A binder for the C-terminal domain of an extracellular endo-alpha-(1->5)-L-arabinanase from Allomuricauda maritima faces a mixed surface. The site is built from strands and loops, where aromatic and aliphatic side chains lie among polar groups. Covering the oily parts takes a matching shape, while any polar group shut away from water needs a new hydrogen-bond partner. All structures and outcomes here are model predictions, and none comes from an experiment.

Target sequence: MYIEYMMRLYLAICKYLRALVQIRIYSKALIPLSIYFLLISCNSDEKQLIGKWKTLSIESERGNEIKDVDSDDYYQFNNDGTYMNSFQNSTYIGNWKLDKKSKKIELEYGLATFKGNYRLLQDSLFLELDKYILQRKDSVLGKILIKLEKN

Starting nanobody: QVQLVESGGGVVQTGDSLMLSCTVSGHTSKIALSGWFRQTPRKQREFVAAILKLGDITIYGNSVKGRFTVSRDNAKNMVYLRMNSLKPEDTAVYFCAVANVVTGDLTNPEQYNYWGQGTQVTVSS

In silico complex, binder last:
């Protein structure tokens, strides 16, 4: 309860500070440096995403098959826009990007792309990704649901 | 520390079907990508098909799309290439290849760490 209250308060403060910045940008008002630093610490989904995330489950949408995940399986999102995925002792390295307005994420490597929705909730990350080859963007091969926890 | 052995090659006629198999042995648990390439004496190695472990995504070369199917049996450590509607242009040595780490273009032979010795497929007129 105490931790949940503190996190909810923190997120509410971040939302409030973001709203103040948007209003002041439109009104050309100056933003105090202290609010600017608080915004930096509150802000970016990209900052929250960066780091190592333990893979808890991978499910197909069709959706009766739960892929086995190893206890060592993870995603590592890097500040330079690269990621690493360790899945069942296999390693995949590629690029990631977010669209914060639409809450979309894209994970790509080679000709393969996973695009879809992300949801960040404190130390939890939920990905709902469409599978398709980048050269066939209008062809969805299915969906993958990935649950991750900040490690 | 991964060994690959292709089998199933042979001589067939135009329009026939053929299935190639690749037996993968050794330290197979890290394999992320399995692929098929082919080569004639006067050309560079051509990408045929590949399958990724993650997501079971398949990718095909333009000349074989719609005719060939790549698949994998993880329990048996086998990779397959089903070739339908074969043409004389499909005559080549077919190579199985795998990679432990996927970082680049799946159609590039340099992506692949381990290769088989190849199996000949000859398609007669």
């Amino acid at each position: 309860m105490y931790i949940e209250y503190m996190m909810r308060l923190y997120l509410a403060i971040c939302k409030y500070l973001r709203a103040l910045v948007q209003i002041r940008i439109y009104s050309k008002a100056l933003i105090p440096l202290s609010i600017y630093f608080l915004l930096i610490s509150c802000n970016s989904d990209e900052k929250q995403l960066i780091g190592k995330w333990k893979t808890l489950s991978i499910e197909s949408e069709r959706g009766n098959e739960i892929k086995d995940v190893d206890s060592d399986d993870y995603y590592q999102f890097n500040n330079d826009g690269t990621y690493m995925n360790s899945f069942q002792n296999s390693t995949y390295i590629g690029n990631w990007k977010l669209d914060k307005k639409s809450k979309k994420i894209e994970l790509e490597y080679g000709l393969a792309t996973f695009k879809g929705n992300y949801r960040l909730l404190q130390d939890s990350l939920f990905l709902e990704l469409d599978k398709y080859i980048l050269q066939r963007k209008d062809s969805v091969l299915g969906k993958i649901l990935i649950k991750l926890e900040k490690n | 520390q991964v060994q690959l052995v292709e089998s199933g090659g042979g001589v067939v006629q135009t329009g026939d079907s053929l299935m190639l198999s690749c037996t993968v042995s050794g330290h197979t648990s890290k394999i992320a990508l399995s692929g098929w390439f082919r080569q004639t004496p006067r050309k560079q190695r051509e990408f045929v098909a590949a399958i990724l472990k993650l997501g079971d995504i398949t990718i095909y070369g333009n000349s074989v799309k719609g005719r060939f199917t790549v698949s994998r049996d993880n329990a048996k450590n086998m990779v397959y290439l089903r070739m339908n509607s074969l043409k004389p242009e499909d005559t080549a040595v077919y190579f199985c290849a795998v990679a432990n780490v996927v970082t680049g273009d799946l159609t590039n032979p340099e992506q692949y760490n381990y290769w088989g010795q190849g199996t000949q497929v000859t398609v007669s007129s």

Residues are numbered sequentially along each chain, without an antibody numbering scheme. Every change is in the nanobody, and each design is built on the running best and compared with it.

At the start, the nanobody's CDR1 lies against the target's Asn89, Ser90 and Tyr92. CDR2 reaches target residues including Phe87, Tyr109 and Phe114, and CDR3 pairs its backbone with the target strand carrying Thr91 and Ile93.

## Design 1

Problem: What is the expected binding outcome of Asn100Val?

Solution: Probably diminished binding, so the starting nanobody stays. In CDR3, Asn100 only grazes the target's Ser90 and Thr91, yet with valine the complex cannot be modelled reliably. Losing a polar amide beside two hydroxyls may matter, though such faint contacts cannot establish that.

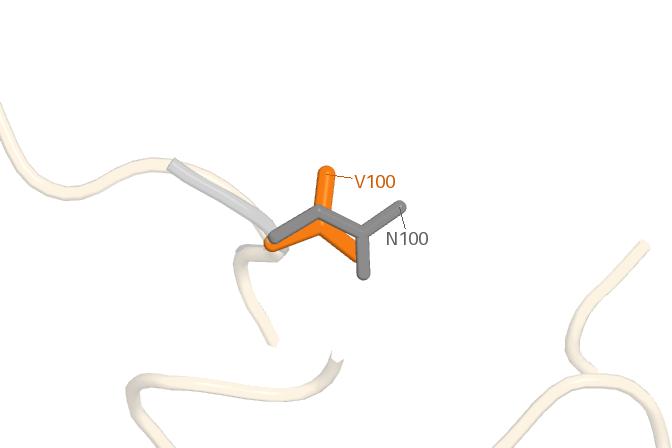
Asn100Val has no target residue near enough to draw; close-ups show old side chains in gray, new ones in orange and target residues in blue. Dashes in these pictures mark polar contacts in a single prediction; a bond that most other predictions lack is treated as absent in the text.

## Design 2

Problem: Might the Ala32Lys/Leu54Thr variant be expected to bind more poorly?

Solution: Yes, poorer binding is expected. Ala32 in CDR1 and Leu54 in CDR2 both pack against and hydrogen-bond to the target's Tyr92, and Leu54 also meets its Phe87. The variant finds no dependable pose. A long, charged lysine or a small, polar threonine could each suit these rings badly.

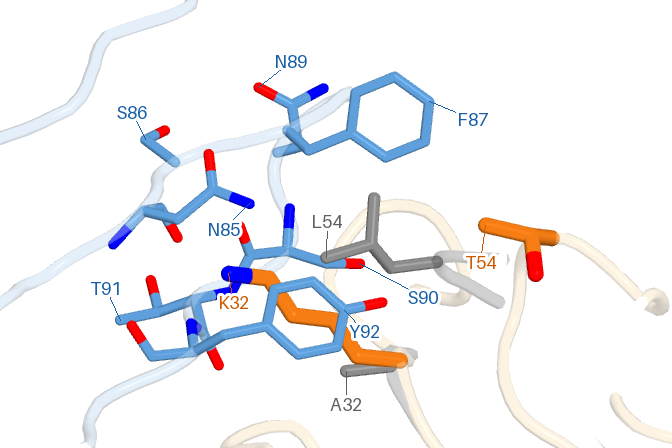
Ala32Lys/Leu54Thr is laid onto the earlier pose, near target Phe87, Ser90 and Tyr92.

## Design 3

Problem: How would Gly55Phe/Thr58Arg change the modelled interaction with the target?

Solution: It would strengthen it greatly, and both CDR2 changes carry forward. Gly55 offers only a backbone hydrogen bond to the target's Lys131. Phenylalanine keeps that bond and adds a ring against target Ile58, Phe114 and Ile144. Binder position 58 merely brushes target Ile133 before and after. Burying the oily patch is the likelier cause, although the changes are not tested separately.

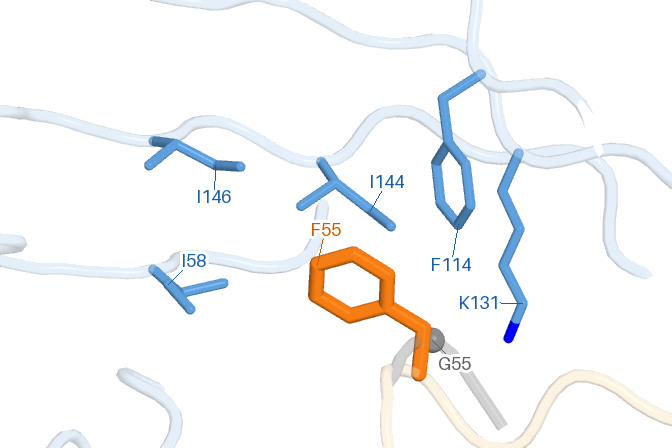
Gly55Phe is shown with target Ile58, Phe114, Lys131 and Ile144.

## Design 4

Problem: Is the Gly104Pro variant predicted to bind less well than the running best?

Solution: No, better binding is predicted, and Pro104 is kept. Glycine in CDR3 skims the target's Gly110, while proline also lightly meets its Ile93, Gly94 and Leu111. The binder's Phe55 and Ile57 gain packing on target Tyr109, and Leu106 on target Gly110, though Ala32 and Lys53 lose some contacts. Proline restricts the backbone, so it may help by steadying the loop.

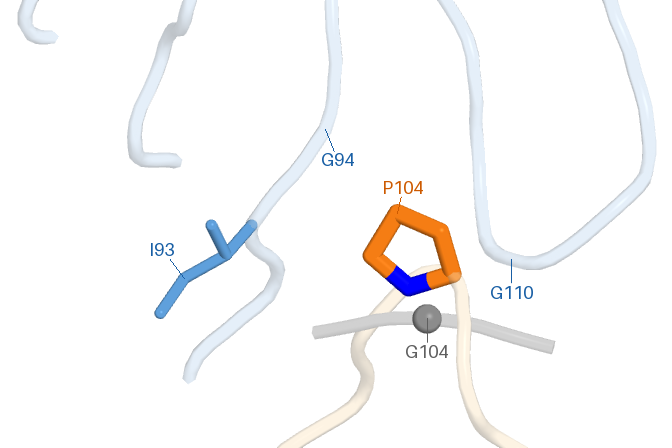
Gly104Pro is shown with target Ile93, Gly94 and Gly110.

## Design 5

Problem: Is Arg58Lys/Pro104His predicted to undermine what the running best does well?

Solution: Yes, it undermines the predicted binding. Lysine lacks even Arg58's glancing contact with target Leu134, and histidine retains only a light touch on target Gly110. The binder's Phe55 and Ile57 both leave target Tyr109. This fits a steadying role for proline, but the lysine may contribute.

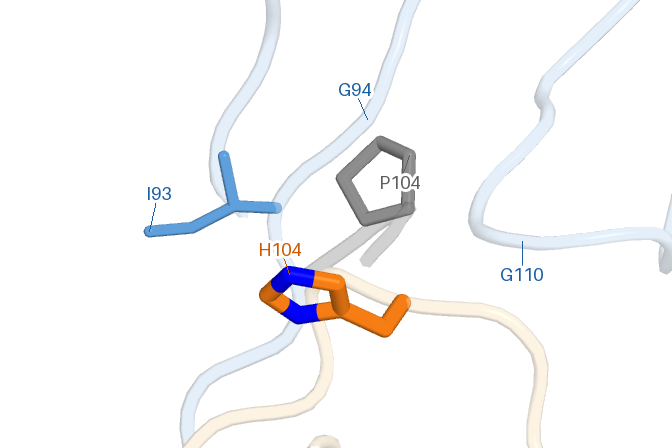
Pro104His is shown with target Ile93, Gly94 and Gly110.

## Design 6

Problem: What is the expected binding outcome of Ile57Trp?

Solution: Probably diminished binding. Tryptophan in CDR2 meets the same target residues as isoleucine: Tyr109, Phe114 and Leu134. The binder's Ala32 regains a hydrogen bond, but Phe55 loses target Tyr109, suggesting that the bulky indole disturbs its neighbour without adding partners of its own.

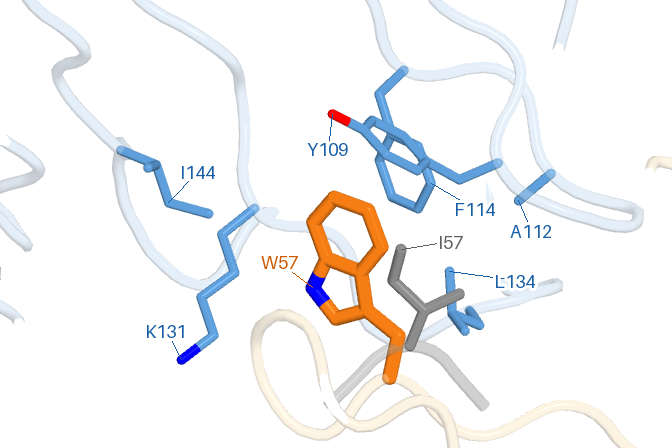
Ile57Trp is shown with target Tyr109, Phe114 and Leu134.

## Design 7

Problem: Might the Lys30Pro/Leu52Ile variant be expected to bind more poorly?

Solution: No, it is expected to bind better, and it becomes the running best. In CDR1, proline trades Lys30's backbone hydrogen bond to target Ser90 for packing on target Asn89. In CDR2, isoleucine keeps Leu52's contact with target Tyr92 but releases Tyr109.

The binder's Lys53 and Leu54 each lose a hydrogen bond, while Asn100 gains bonds to target Ser90 and the Asn89 backbone, and Ile57 reaches target Ala112. The benefit may come from this reseating, which cannot be assigned to either change alone.

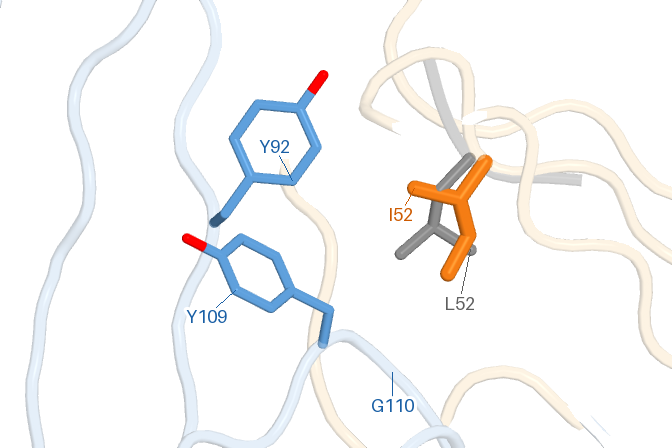
Leu52Ile is shown with target Tyr92, Tyr109 and Gly110.

## Design 8

Problem: How would Ile52Phe/Ile59Val change the modelled interaction?

Solution: It would weaken it sharply. Phe52 adds target Tyr109 to its Tyr92 contact, and Val59 in CDR2 adds target Ala112 to Leu111. Yet the binder's Phe55 loses target Tyr109, Ile57 loses target Ala112, and Asn100 loses its bond to target Asn89. The new contacts seem to displace more useful ones.

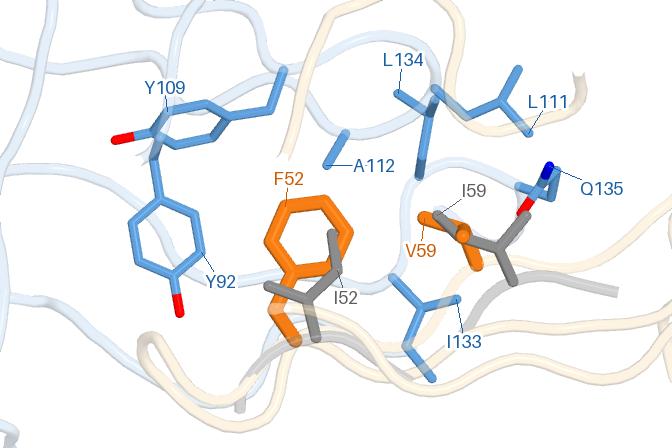
Ile52Phe/Ile59Val is shown with target Tyr92, Tyr109, Leu111 and Ala112.

## Design 9

Problem: Is the Ile57Trp variant, now carrying Pro30 and Ile52, predicted to bind less well than the running best?

Solution: Yes, much weaker binding is predicted. Tryptophan keeps the target's Ala112 and Phe114 but exchanges Tyr109 for Thr113. The binder's Phe55 also leaves that tyrosine, and Asn100 loses its bond to target Asn89. Extra bulk in CDR2 appears to unsettle CDR3 too.

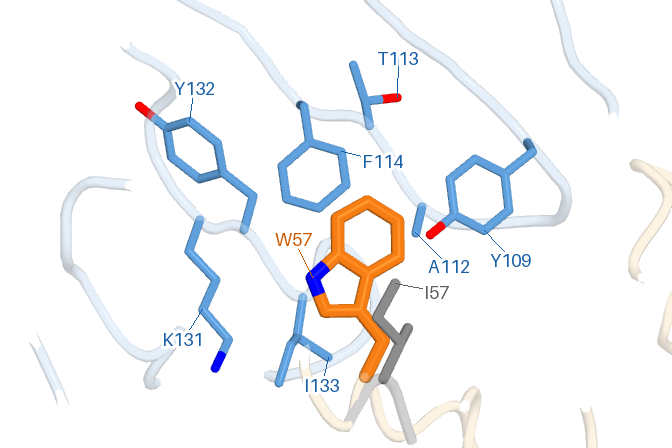
Ile57Trp is shown with target Tyr109, Ala112, Thr113 and Phe114.

## Design 10

Problem: Is Leu54Ile/Val102Gly predicted to undermine the running best?

Solution: Yes, predicted binding falls steeply. Ile54 keeps leucine's packing on target Phe87, Tyr92 and Tyr109 and adds a backbone hydrogen bond to Tyr92. In CDR3, Gly102 still pairs with target Thr91 and Ile93 but has no side chain to cover Tyr92. The binder's Asn100 loses its bonds to target Asn89 and Ser90. Glycine may loosen this segment, though its effect is not isolated.

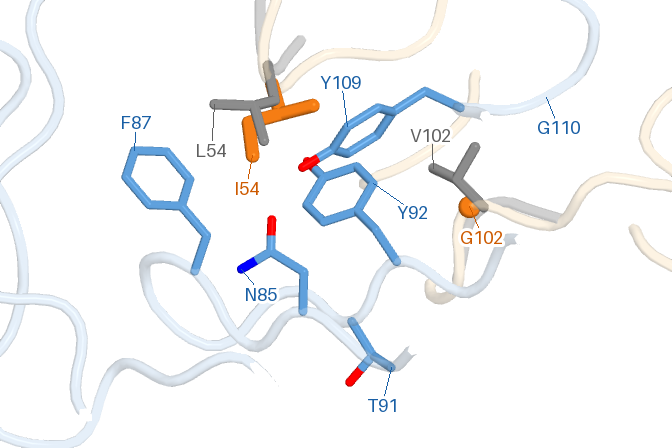
Leu54Ile/Val102Gly is shown with target Phe87, Thr91, Tyr92 and Tyr109.

## Design 11

Problem: What is the expected binding outcome of Ser29Leu/Ile57Trp?

Solution: Probably much diminished binding. Neither serine nor leucine at CDR1 position 29 makes lasting contact. Trp57 gives up target Tyr109 for Thr113 and Leu134, while the binder's Phe55 loses that tyrosine and Asn100 loses target Ser90. Tryptophan alone already fares this way, so it probably explains the drop.

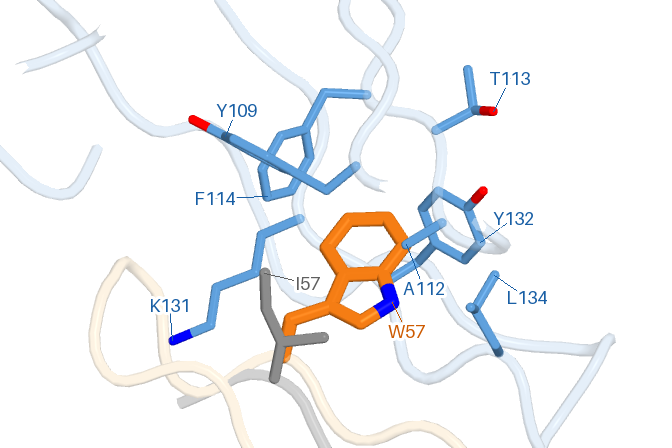
Ile57Trp is shown with target Tyr109, Thr113, Phe114 and Leu134.

## Design 12

Problem: Might the Ile52Phe/Ile57Trp variant be expected to bind more poorly?

Solution: Yes, far poorer binding is expected. Ile52 rests on the target's Tyr92, and Ile57 on its Tyr109, Ala112 and Phe114. With both enlarged, no trustworthy arrangement emerges. Crowding in CDR2 is plausible, but there are no reliable new contacts to confirm it.

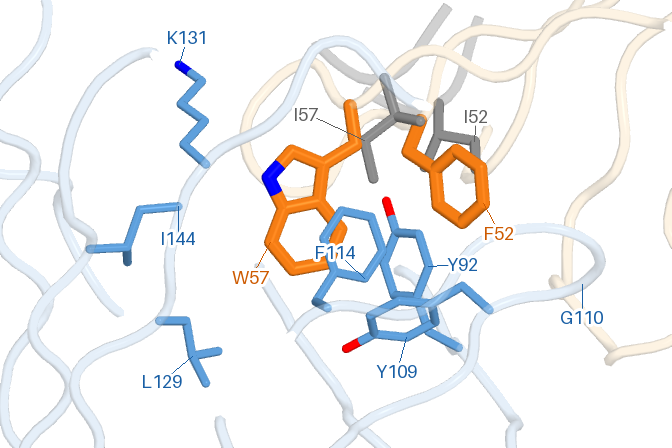
Ile52Phe/Ile57Trp is shown with target Tyr92, Tyr109 and Phe114.

## Design 13

Problem: How would Pro30Lys/Ile57Trp change the modelled interaction?

Solution: It would weaken it greatly. Lys30 swaps proline's packing on target Asn89 for the earlier backbone bond to Ser90. Trp57 holds target Tyr109 and Phe114 but trades Ala112 for Lys131. The binder's Phe55 again loses target Tyr109, and Asn100 loses two hydrogen bonds. Restoring lysine does not appear to compensate for the indole.

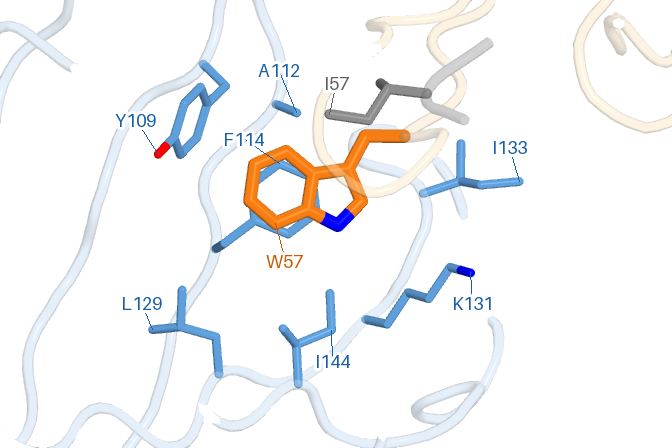
Ile57Trp is shown with target Tyr109, Ala112, Phe114 and Lys131.

## Design 14

Problem: Is the Ile57Trp/Ile59Val variant predicted to bind less well than the running best?

Solution: Yes, far weaker binding is predicted. Trp57 leaves target Tyr109 and spreads along Lys131 to Leu134, while Val59 keeps target Leu111 and adds Leu134. The binder's Phe55 loses target Tyr109, and Asn100 its bonds to target Asn89 and Ser90. Touching more residues seems a poor substitute for the original fit.

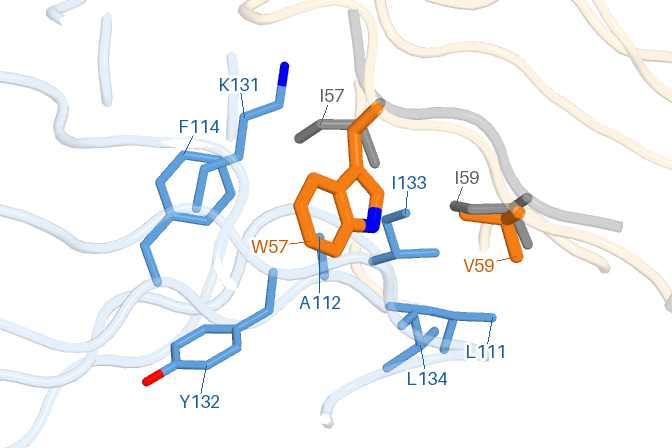
Ile57Trp/Ile59Val is shown with target Leu111, Phe114 and Lys131 to Leu134.

## Design 15

Problem: Is Ile52Phe alone predicted to undermine the running best?

Solution: Yes, predicted binding suffers badly. Phenylalanine keeps target Tyr92 and adds Tyr109, which the binder's Phe55 loses. Ile57 leaves target Ala112, and Asn100 loses its bond to target Asn89, despite new hydrogen bonds elsewhere. This echoes design 8 without Val59, suggesting that a ring is too bulky here.

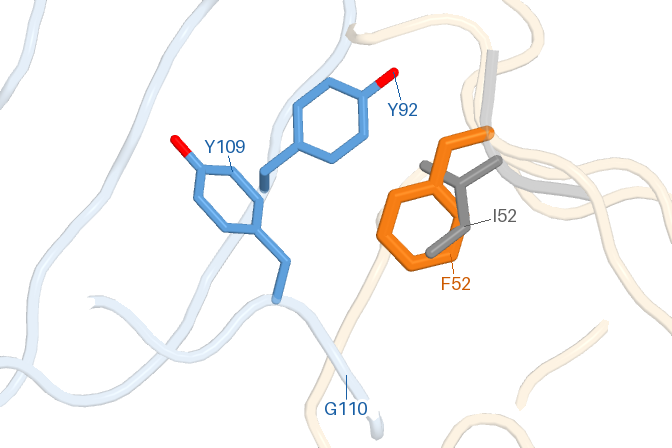
Ile52Phe is shown with target Tyr92, Tyr109 and Gly110.

## Design 16

Problem: What is the expected binding outcome of Val102Ala/Thr107Glu?

Solution: Probably much diminished binding. Ala102 keeps valine's backbone pairing and its contact with target Tyr92. Also in CDR3, Glu107 packs on target Leu111, which threonine only grazed. The binder's Asn100 loses its bonds to target Asn89 and Ser90, as in design 10. Either losing valine's strand-favoring branch or placing a charge beside leucine could be responsible.

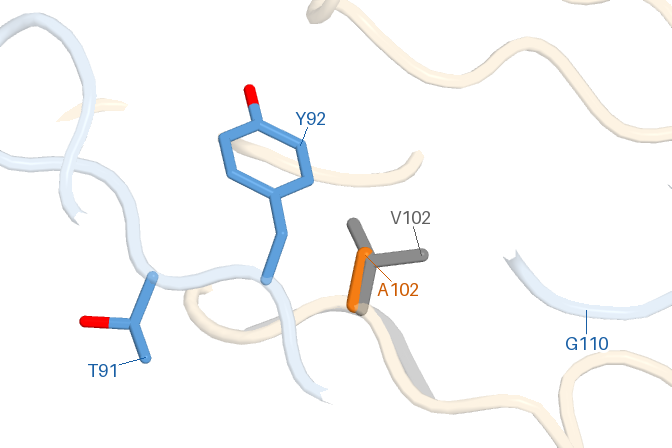
Val102Ala is shown with target Thr91, Tyr92 and Gly110.

## Design 17

Problem: Might the Ile57Thr variant be expected to bind more poorly?

Solution: Yes, poorer binding is expected. Threonine keeps the target's Phe114 but loses Tyr109 and Ala112. The binder's Ile52 picks up that tyrosine and Ile59 reaches target Gly110, without making up the difference. Threonine branches like isoleucine but is probably too short and polar for this oily spot.

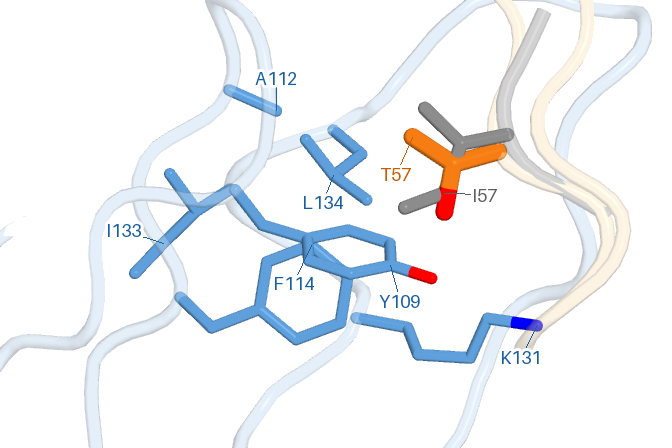
Ile57Thr is shown with target Tyr109, Ala112 and Phe114.

## The overall best

Design 7 is the overall best, carrying Lys30Pro/Leu52Ile/Gly55Phe/Thr58Arg/Gly104Pro. Its interface is modelled confidently, and it is predicted to bind far better than the starting nanobody.

Final sequence: QVQLVESGGGVVQTGDSLMLSCTVSGHTSPIALSGWFRQTPRKQREFVAAIIKLFDIRIYGNSVKGRFTVSRDNAKNMVYLRMNSLKPEDTAVYFCAVANVVTPDLTNPEQYNYWGQGTQVTVSS

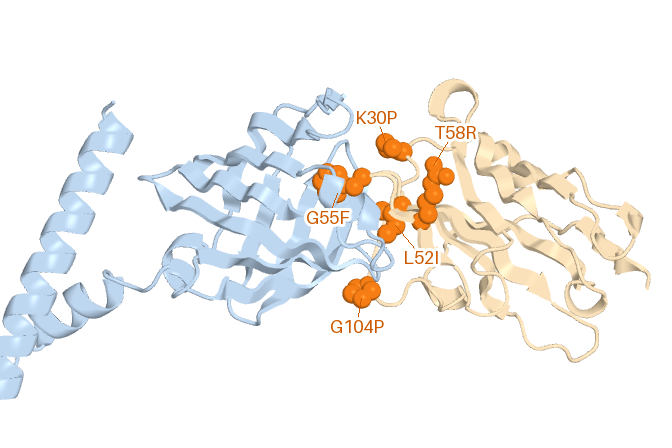
The whole final complex shows the target in pale blue, the binder in pale orange and the changed side chains as orange spheres.

## What this target wants

The predictions favor a CDR2 that covers the target's hydrophobic surface with carefully sized side chains. An aromatic ring at binder position 55 spans target Ile58, Tyr109, Phe114 and Ile144. Around it, medium aliphatic residues fit: Ile52 on target Tyr92, Leu54 on target Phe87, Tyr92 and Tyr109, Ile57 on target Tyr109, Ala112 and Phe114, and Ile59 on target Leu111.

In CDR3, they favor a polar Asn100 bonding to target Asn89 and Ser90, Val102 pairing with the target strand and covering Tyr92, and a rigid Pro104. In CDR1, the favored design has compact Pro30 and Ala32, though neither is tested alone. Arg58 likewise has no demonstrated role of its own.

The predictions disfavor phenylalanine at binder position 52, tryptophan or threonine at 57, and valine at 100. Shrinking Val102 is also suspect, although it is tried only with other changes. Above all, they argue against adding contacts that pull Phe55 off the target's Tyr109 or Asn100 off its polar partners.